Researcher: What surface does this nanobody cover on its target, a MIP18 family-like domain-containing protein from Lactobacillaceae?

Target: MATDEQKEKILTALENVIDPELGIDIVNLGLVYDVDLDEDGLATVNMTLTTMGCPLTDYLSDQINTALKVLPEVDDVDIELVWYPQWTPEMMSRYARISLGIG

Starting binder: QVQLVETGGGLVQPGGSLRLSCTASGFIVRLYQMHWVRQAPGKGLEWLSSILAISAVTSYADSVKGRFTISRDNAKNTLYLQMNSLQPDDTAVYFCARSSYSDGNPSFDYWGQGTQVTVSS

The two are predicted to dock like this:
Amino acid sequence: MATDEQKEKILTALENVIDPELGIDIVNLGLVYDVDLDEDGLATVNMTLTTMGCPLTDYLSDQINTALKVLPEVDDVDIELVWYPQWTPEMMSRYARISLGIG
Amino acid sequence: QVQLVETGGGLVQPGGSLRLSCTASGFIVRLYQMHWVRQAPGKGLEWLSSILAISAVTSYADSVKGRFTISRDNAKNTLYLQMNSLQPDDTAVYFCARSSYSDGNPSFDYWGQGTQVTVSS
Repeated sequence: MATDEQKEKILTALENVIDPELGIDIVNLGLVYDVDLDEDGLATVNMTLTTMGCPLTDYLSDQINTALKVLPEVDDVDIELVWYPQWTPEMMSRYARISLGIG
Repeated sequence: QVQLVETGGGLVQPGGSLRLSCTASGFIVRLYQMHWVRQAPGKGLEWLSSILAISAVTSYADSVKGRFTISRDNAKNTLYLQMNSLQPDDTAVYFCARSSYSDGNPSFDYWGQGTQVTVSS
């Protein structure tokens, strides 16, 4: 189970993962619901997508793996797609909403 | 050690208001999905409200929507439930709870001891 300091490091690293269509990172888009790190160095990212049924692309999966494996505590990454609660635009940070012209 | 401590319960007349507090130690409240749940005498657990990690998006059960408001103060590491327009059927022990995802689903992993709210003339 991750310490809160490890959760913060993982969330900060995920800010480097940019959605190529929107130009905003996946944390500011509100797509990351939870992160964890076990004692074996497996980082788990519980995240969603803006559209239901769109698979996680190889590009996005590769970017998440690259971003987290920079951290010395992380040996492997598991990406879990989660659908509850359903994503809404309110989950984006204020910065992300302004950047996309949504308000 | 993860610990959740609820305070602010008590006796209140119908139509009254109370604010419950849940002080967290051993973890940073902002990083977790947090909840309020209650248990009326002789009844099961009833989920009332949640606030998401990071985004702070809130949700409510229909039974309390418009009367109860969940919030958090990250500087004090504290979760709140503002309860207005209380009625006798709101009488219950109120718990705060933390959840985390397991196998892609949220589940409660830590609970407080609860605080008693009694709504009576």

Modeller: It covers a helix bearing D4, K7, E8 and L11, strands around Y33, D34 and V82, and a patch from Y84 to M91. Binder CDR1 meets the helix, CDR3 the strands, and CDR2 mainly the last patch. All structures and binding effects here are computed, not measured. Numbering is sequential along each chain, with no antibody scheme.

Researcher: Binder I28 contacts target D4, and binder L52 rests against target P85 and M91. Would I28→K with L52→Q strengthen the grip?

Modeller: No, predicted binding stays roughly where it was, so the starting design remains the current lead. K28 keeps a backbone hydrogen bond to target D4, Q52 meets target Y33, and the pose shifts, perhaps trading comparable contacts.

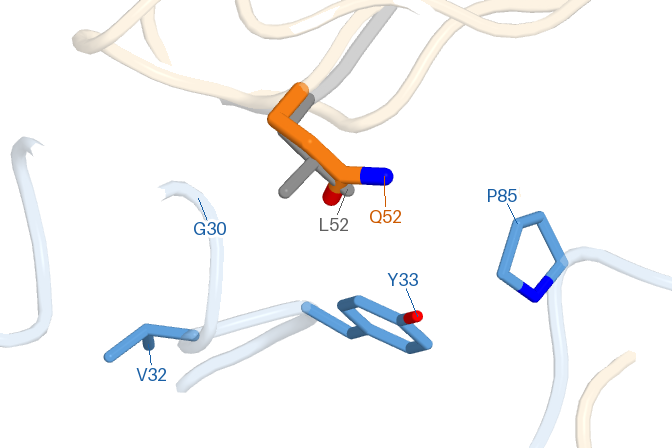
L52→Q near target Y33 and P85, with the old binder laid onto the new pose, the old side chain gray, the new orange and target residues blue. Dashes in these pictures mark polar contacts in a single prediction; the discussion ignores those that don't recur across predictions.

Researcher: Suppose only I28→K were present, beside target D4. Would the binder become poorer?

Modeller: No, it is predicted to be about as good, and the lead stands. Lysine preserves the contacts with target D4. Binder P106 reaches target Y84 while binder Y32 loses its hydrogen bond to target D4, changes that may cancel.

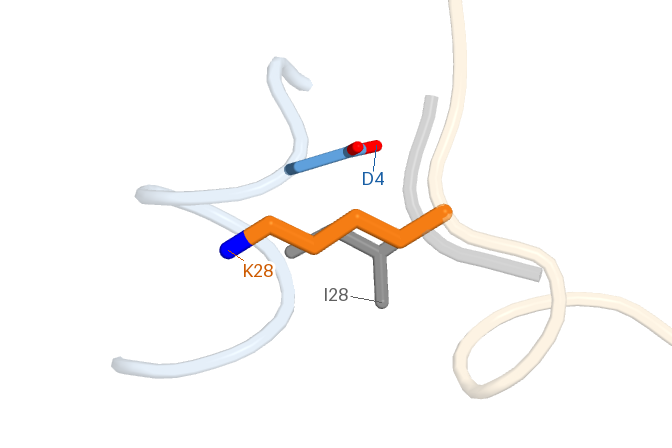
I28→K beside target D4.

Researcher: Binder S100 grazes target D34. Is S100→T a help, a hindrance or neither?

Modeller: A predicted help, and this design becomes the current lead. T100 settles against target M1, and binder L52 gains contact with target Y33. The added methyl group plausibly improves the fit.

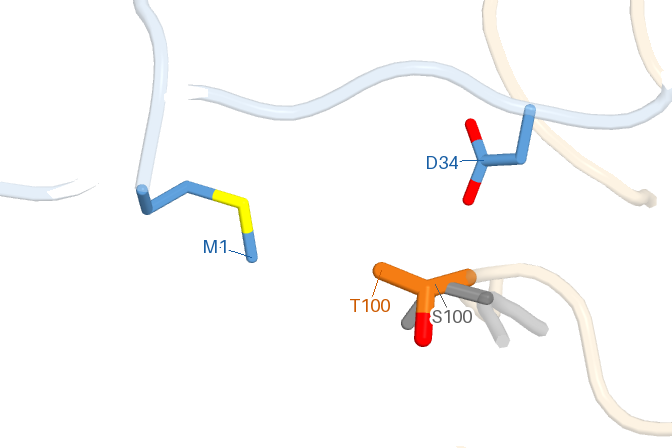
S100→T with target M1 and D34.

Researcher: Binder R30 forms a salt bridge with target E8, L52 contacts target Y33 and P85, and S55 brushes target G30 and M91. If the lead acquires R30→Y, L52→M and S55→D, which way does binding move?

Modeller: Sharply downward, by prediction, so the lead is kept. No reliable pose emerges. Losing the salt bridge and adding negative charge near an acidic surface could both hurt, but their effects cannot be separated.

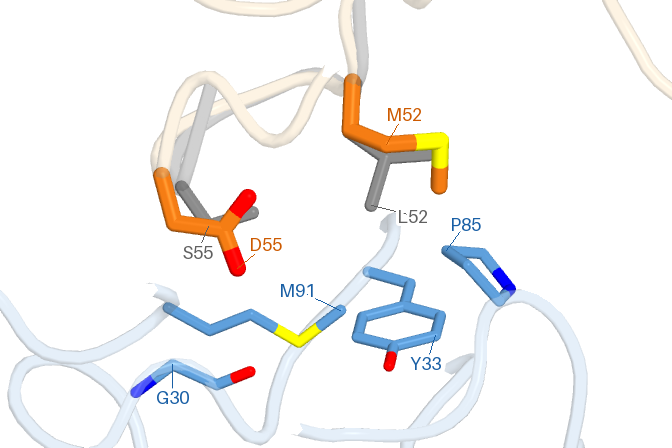
S55→D and L52→M laid onto the earlier design's pose, near target G30, Y33, P85 and M91.

Researcher: Binder Y101 lies across target Y33, D34, N46 and V82, with hydrogen bonds to target D34 and Y84. Evaluate Y101→V together with S55→Q, near target M91: better, worse or equivalent?

Modeller: A far worse binder in the prediction, and neither replacement is kept. The binder cannot be placed with confidence. Valine probably cannot span the tyrosine's footprint, though glutamine may contribute.

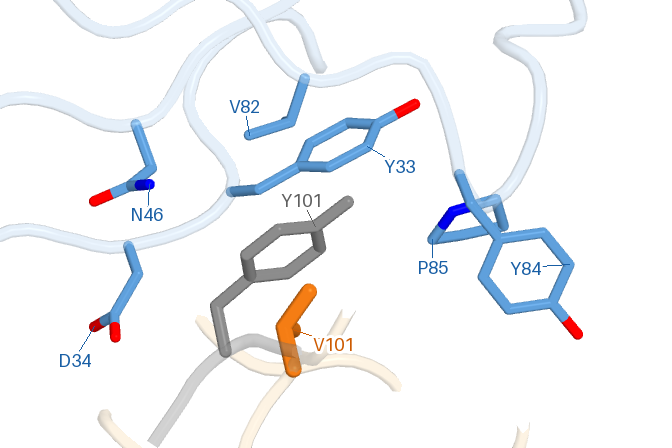
Y101→V among target Y33, D34, N46, V82 and Y84.

Researcher: What would you expect Y101→D alone to do at that same strand surface?

Modeller: Greatly weaken predicted binding, so Y101 stays. There is no dependable pose. Aspartate lacks the ring and would bring negative charge near target D34, either of which could explain it.

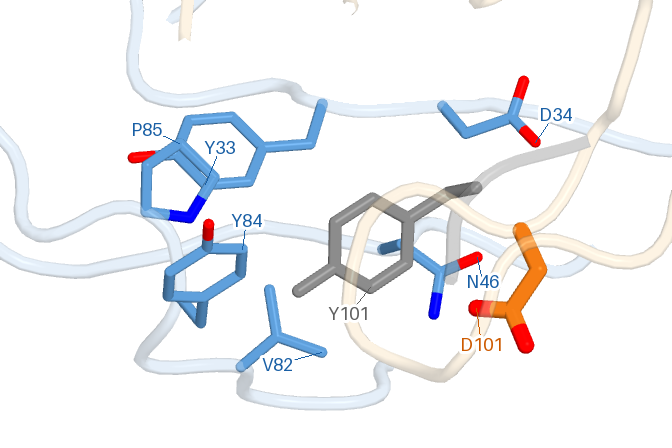
Y101→D laid onto the earlier design's pose, among target Y33, D34, N46, V82 and Y84.

Researcher: Binder V57, in CDR2, touches target M91. Would V57→Y strengthen the grip?

Modeller: Yes, it strengthens modelled binding and joins T100 in the current lead. Y57 covers target T88, E90 and M91, so the larger ring seems to reach surface that valine leaves open.

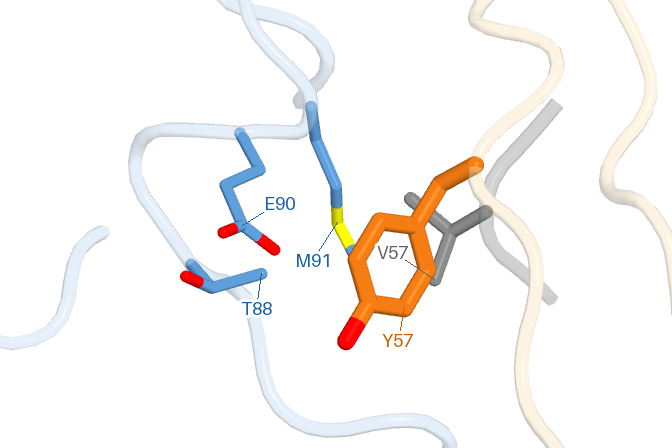
V57→Y with target T88, E90 and M91.

Researcher: In the binder's CDR1, F27 skims target D4, I28 contacts it, and L31 nestles among target D4, K7 and E8. Suppose F27→N, I28→H and L31→N were present. Would the binder become poorer?

Modeller: Yes, a much poorer one by prediction, and the lead is unchanged. N27 and H28 keep the old contacts, but N31 swaps leucine's packing for a hydrogen bond to target D4. Binder Y32 and Y101 lose hydrogen bonds to target D4 and D34, respectively. Lost packing on the helix is a plausible cause, though no replacement is isolated.

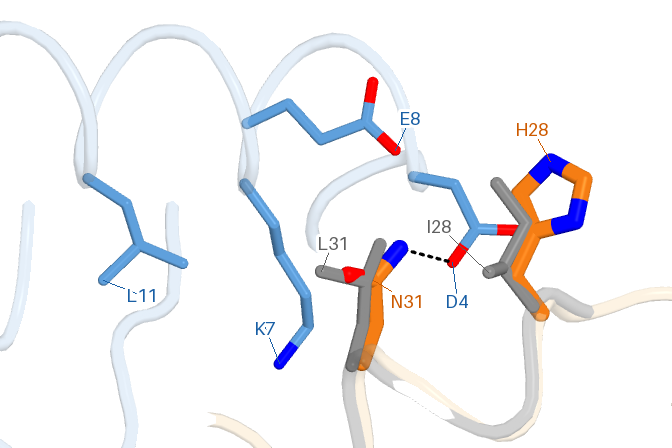
L31→N and I28→H near target D4, K7, E8 and L11.

Researcher: In the binder's CDR3, T100 now only brushes target M1 and D34, G104 grazes target V82, and P106 leans on target Y84. What is your verdict on T100→F, G104→A and P106→I together?

Modeller: A help to computed binding, and all three enter the current lead. F100 rests on target M1 and A104 makes a backbone hydrogen bond to target E80, while I106 hardly reaches target Y84. The gains apparently outweigh binder D103 coming near the like-charged target E80, but credit belongs to the set.

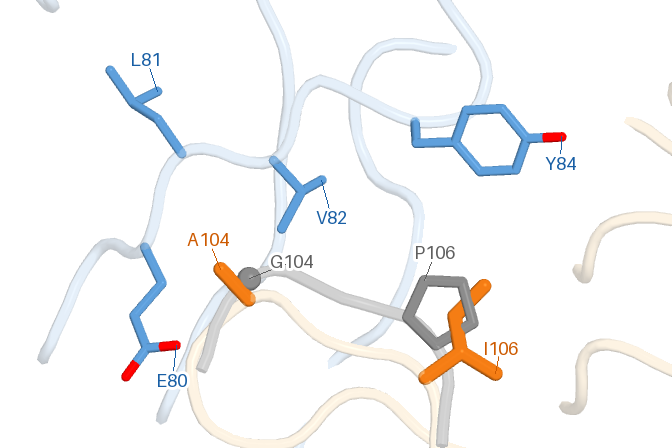
G104→A and P106→I with target E80, L81, V82 and Y84.

Researcher: Binder S99 has no lasting target contact. If the lead acquires S99→A, which way does binding move?

Modeller: Probably nowhere; the prediction stays flat and S99 remains. Alanine does not engage the target either, which likely explains it.

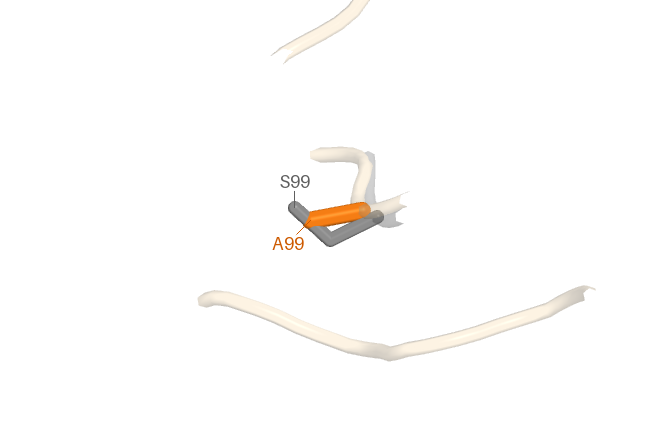
S99→A, with no target residue close enough to draw.

Researcher: Binder Y32 hydrogen-bonds to target D4 and lies against both it and target K7. Evaluate Y32→V: better, worse or equivalent?

Modeller: Far worse, as modelled, so it is dropped. No convincing pose forms, presumably because valine has neither the reach nor the hydroxyl to hold the helix.

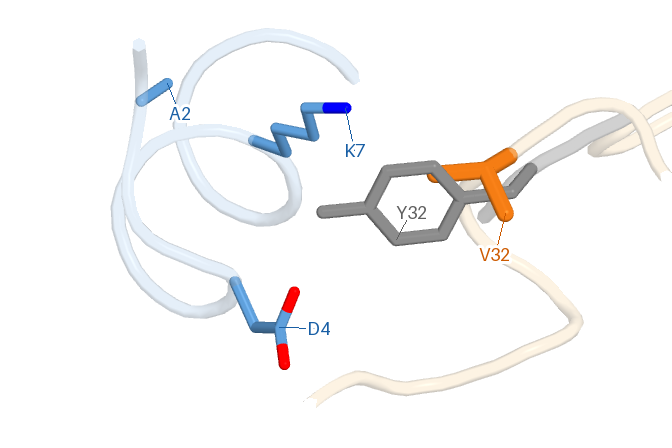
Y32→V near target A2, D4 and K7.

Researcher: What would you expect from Y32→E, replacing the same ring beside target D4 and K7?

Modeller: Much weaker predicted binding, again without a trustworthy pose, and Y32 stays. Glutamate might repel target D4, but since uncharged valine also fails, losing the tyrosine is the simpler explanation.

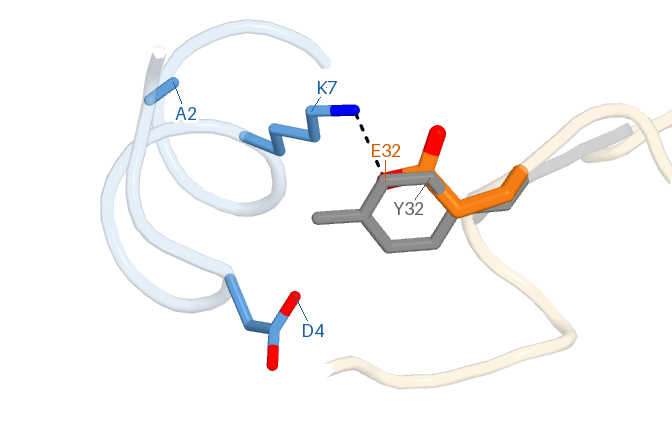
Y32→E near target A2, D4 and K7.

Researcher: Binder L52 spans target Y33, P85 and M91, S55 touches target M91, and D103 sits near target E80. Would L52→I, S55→T and D103→S strengthen the grip?

Modeller: No, they weaken the predicted grip, and the lead holds. T55 adds a hydrogen bond to the backbone of target M91 and S103 removes the like-charge pairing, but I52 retains only target M91. The lost packing may outweigh those gains.

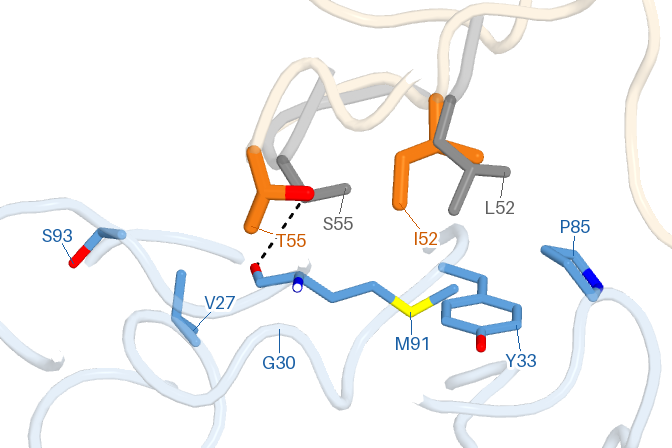
L52→I and S55→T near target Y33, P85 and M91.

Researcher: Binder I28 still contacts target D4, and D103 still neighbours target E80. Suppose I28→K and D103→R were present. Would the binder become poorer?

Modeller: No, a better one by prediction, and it becomes the current lead. K28 keeps the backbone bond to target D4 and adds a salt bridge to target E8, while R103 just brushes target N46 and E80. I28→K alone is neutral in the starting design, so the gain may come from relieved repulsion, a bridge that forms in this setting, or both.

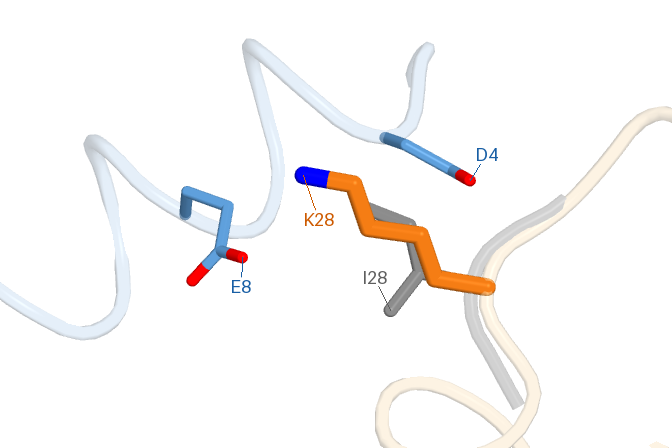
I28→K with target D4 and E8.

Researcher: Given that light contact with target N46 and E80, is binder R103→L a help, a hindrance or neither?

Modeller: Neither, really, in the prediction, so R103 stays. Leucine makes no stable contact, suggesting that positive charge is unnecessary here.

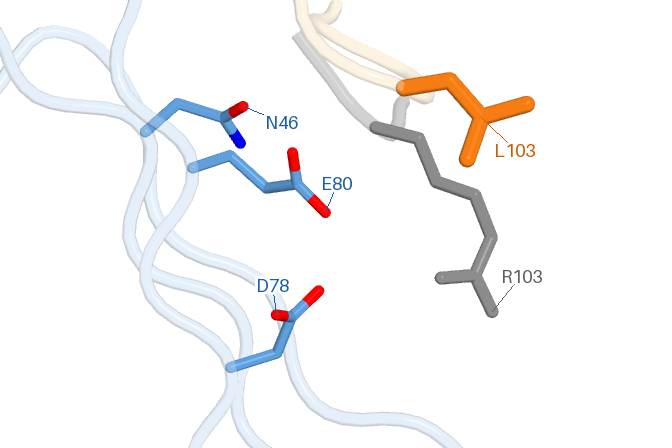
R103→L near target N46, D78 and E80.

Researcher: Binder S55 rests on target M91, and Y101 covers the target strands around Y33 and D34. If the lead acquires S55→D and Y101→R, which way does binding move?

Modeller: Steeply downward, as computed, and both are discarded. No credible pose remains. Arginine probably cannot reproduce the ring's fit, although the aspartate may also hurt.

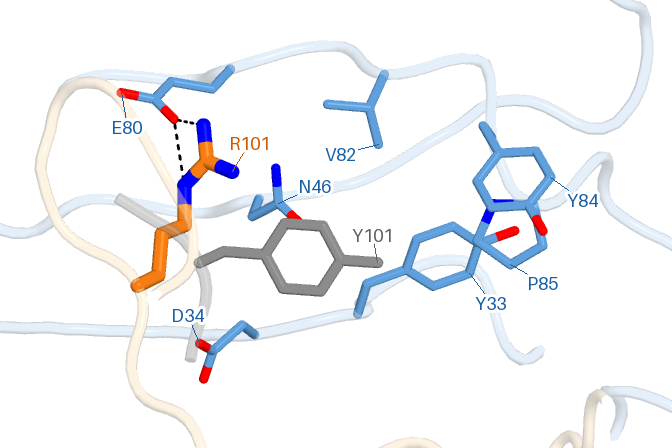
Y101→R among target Y33, D34, N46, E80, V82 and Y84.

Researcher: Which design is best overall?

Modeller: The one carrying I28→K, V57→Y, S100→F, D103→R, G104→A and P106→I. It is predicted to bind far better than the start, with a confidently modelled interface.

Final binder: QVQLVETGGGLVQPGGSLRLSCTASGFKVRLYQMHWVRQAPGKGLEWLSSILAISAYTSYADSVKGRFTISRDNAKNTLYLQMNSLQPDDTAVYFCARSFYSRANISFDYWGQGTQVTVSS

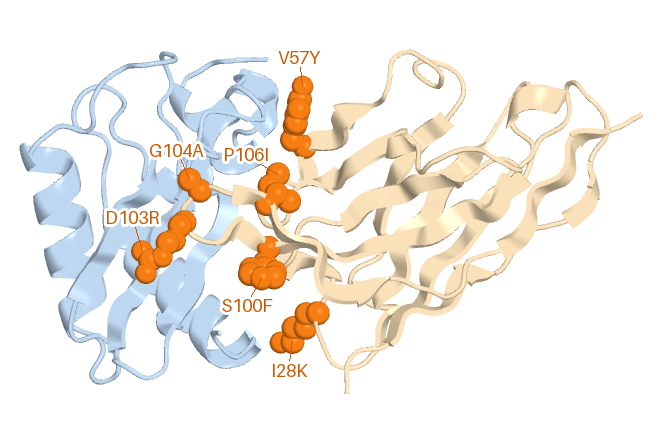
The final complex, with the target pale blue, the binder pale orange and side chains that differ from the start as orange spheres.

Researcher: What does this target want from a binder?

Modeller: The predictions favor tyrosine anchors that combine packing with hydrogen bonding: binder Y32 on the helix and Y101 across the strands. Around the helix, they favor keeping hydrophobic binder L31, with positive K28 and R30 facing target E8. In CDR2, binder L52 spans target Y33, P85 and M91, and a tyrosine at 57 extends the coverage. In CDR3, binder F100, A104 and I106 are favored as a group, with F100 on target M1 and the A104 backbone bonded to target N46 in the final design.

Binder position 99 tolerates alanine, and 103 takes arginine or leucine about equally. The predictions argue most clearly against small or acidic replacements for either anchor. Less certainly, because the evidence comes from combined replacements, they disfavor aspartate at binder 55 or 103 and trading leucine packing for a hydrogen bond.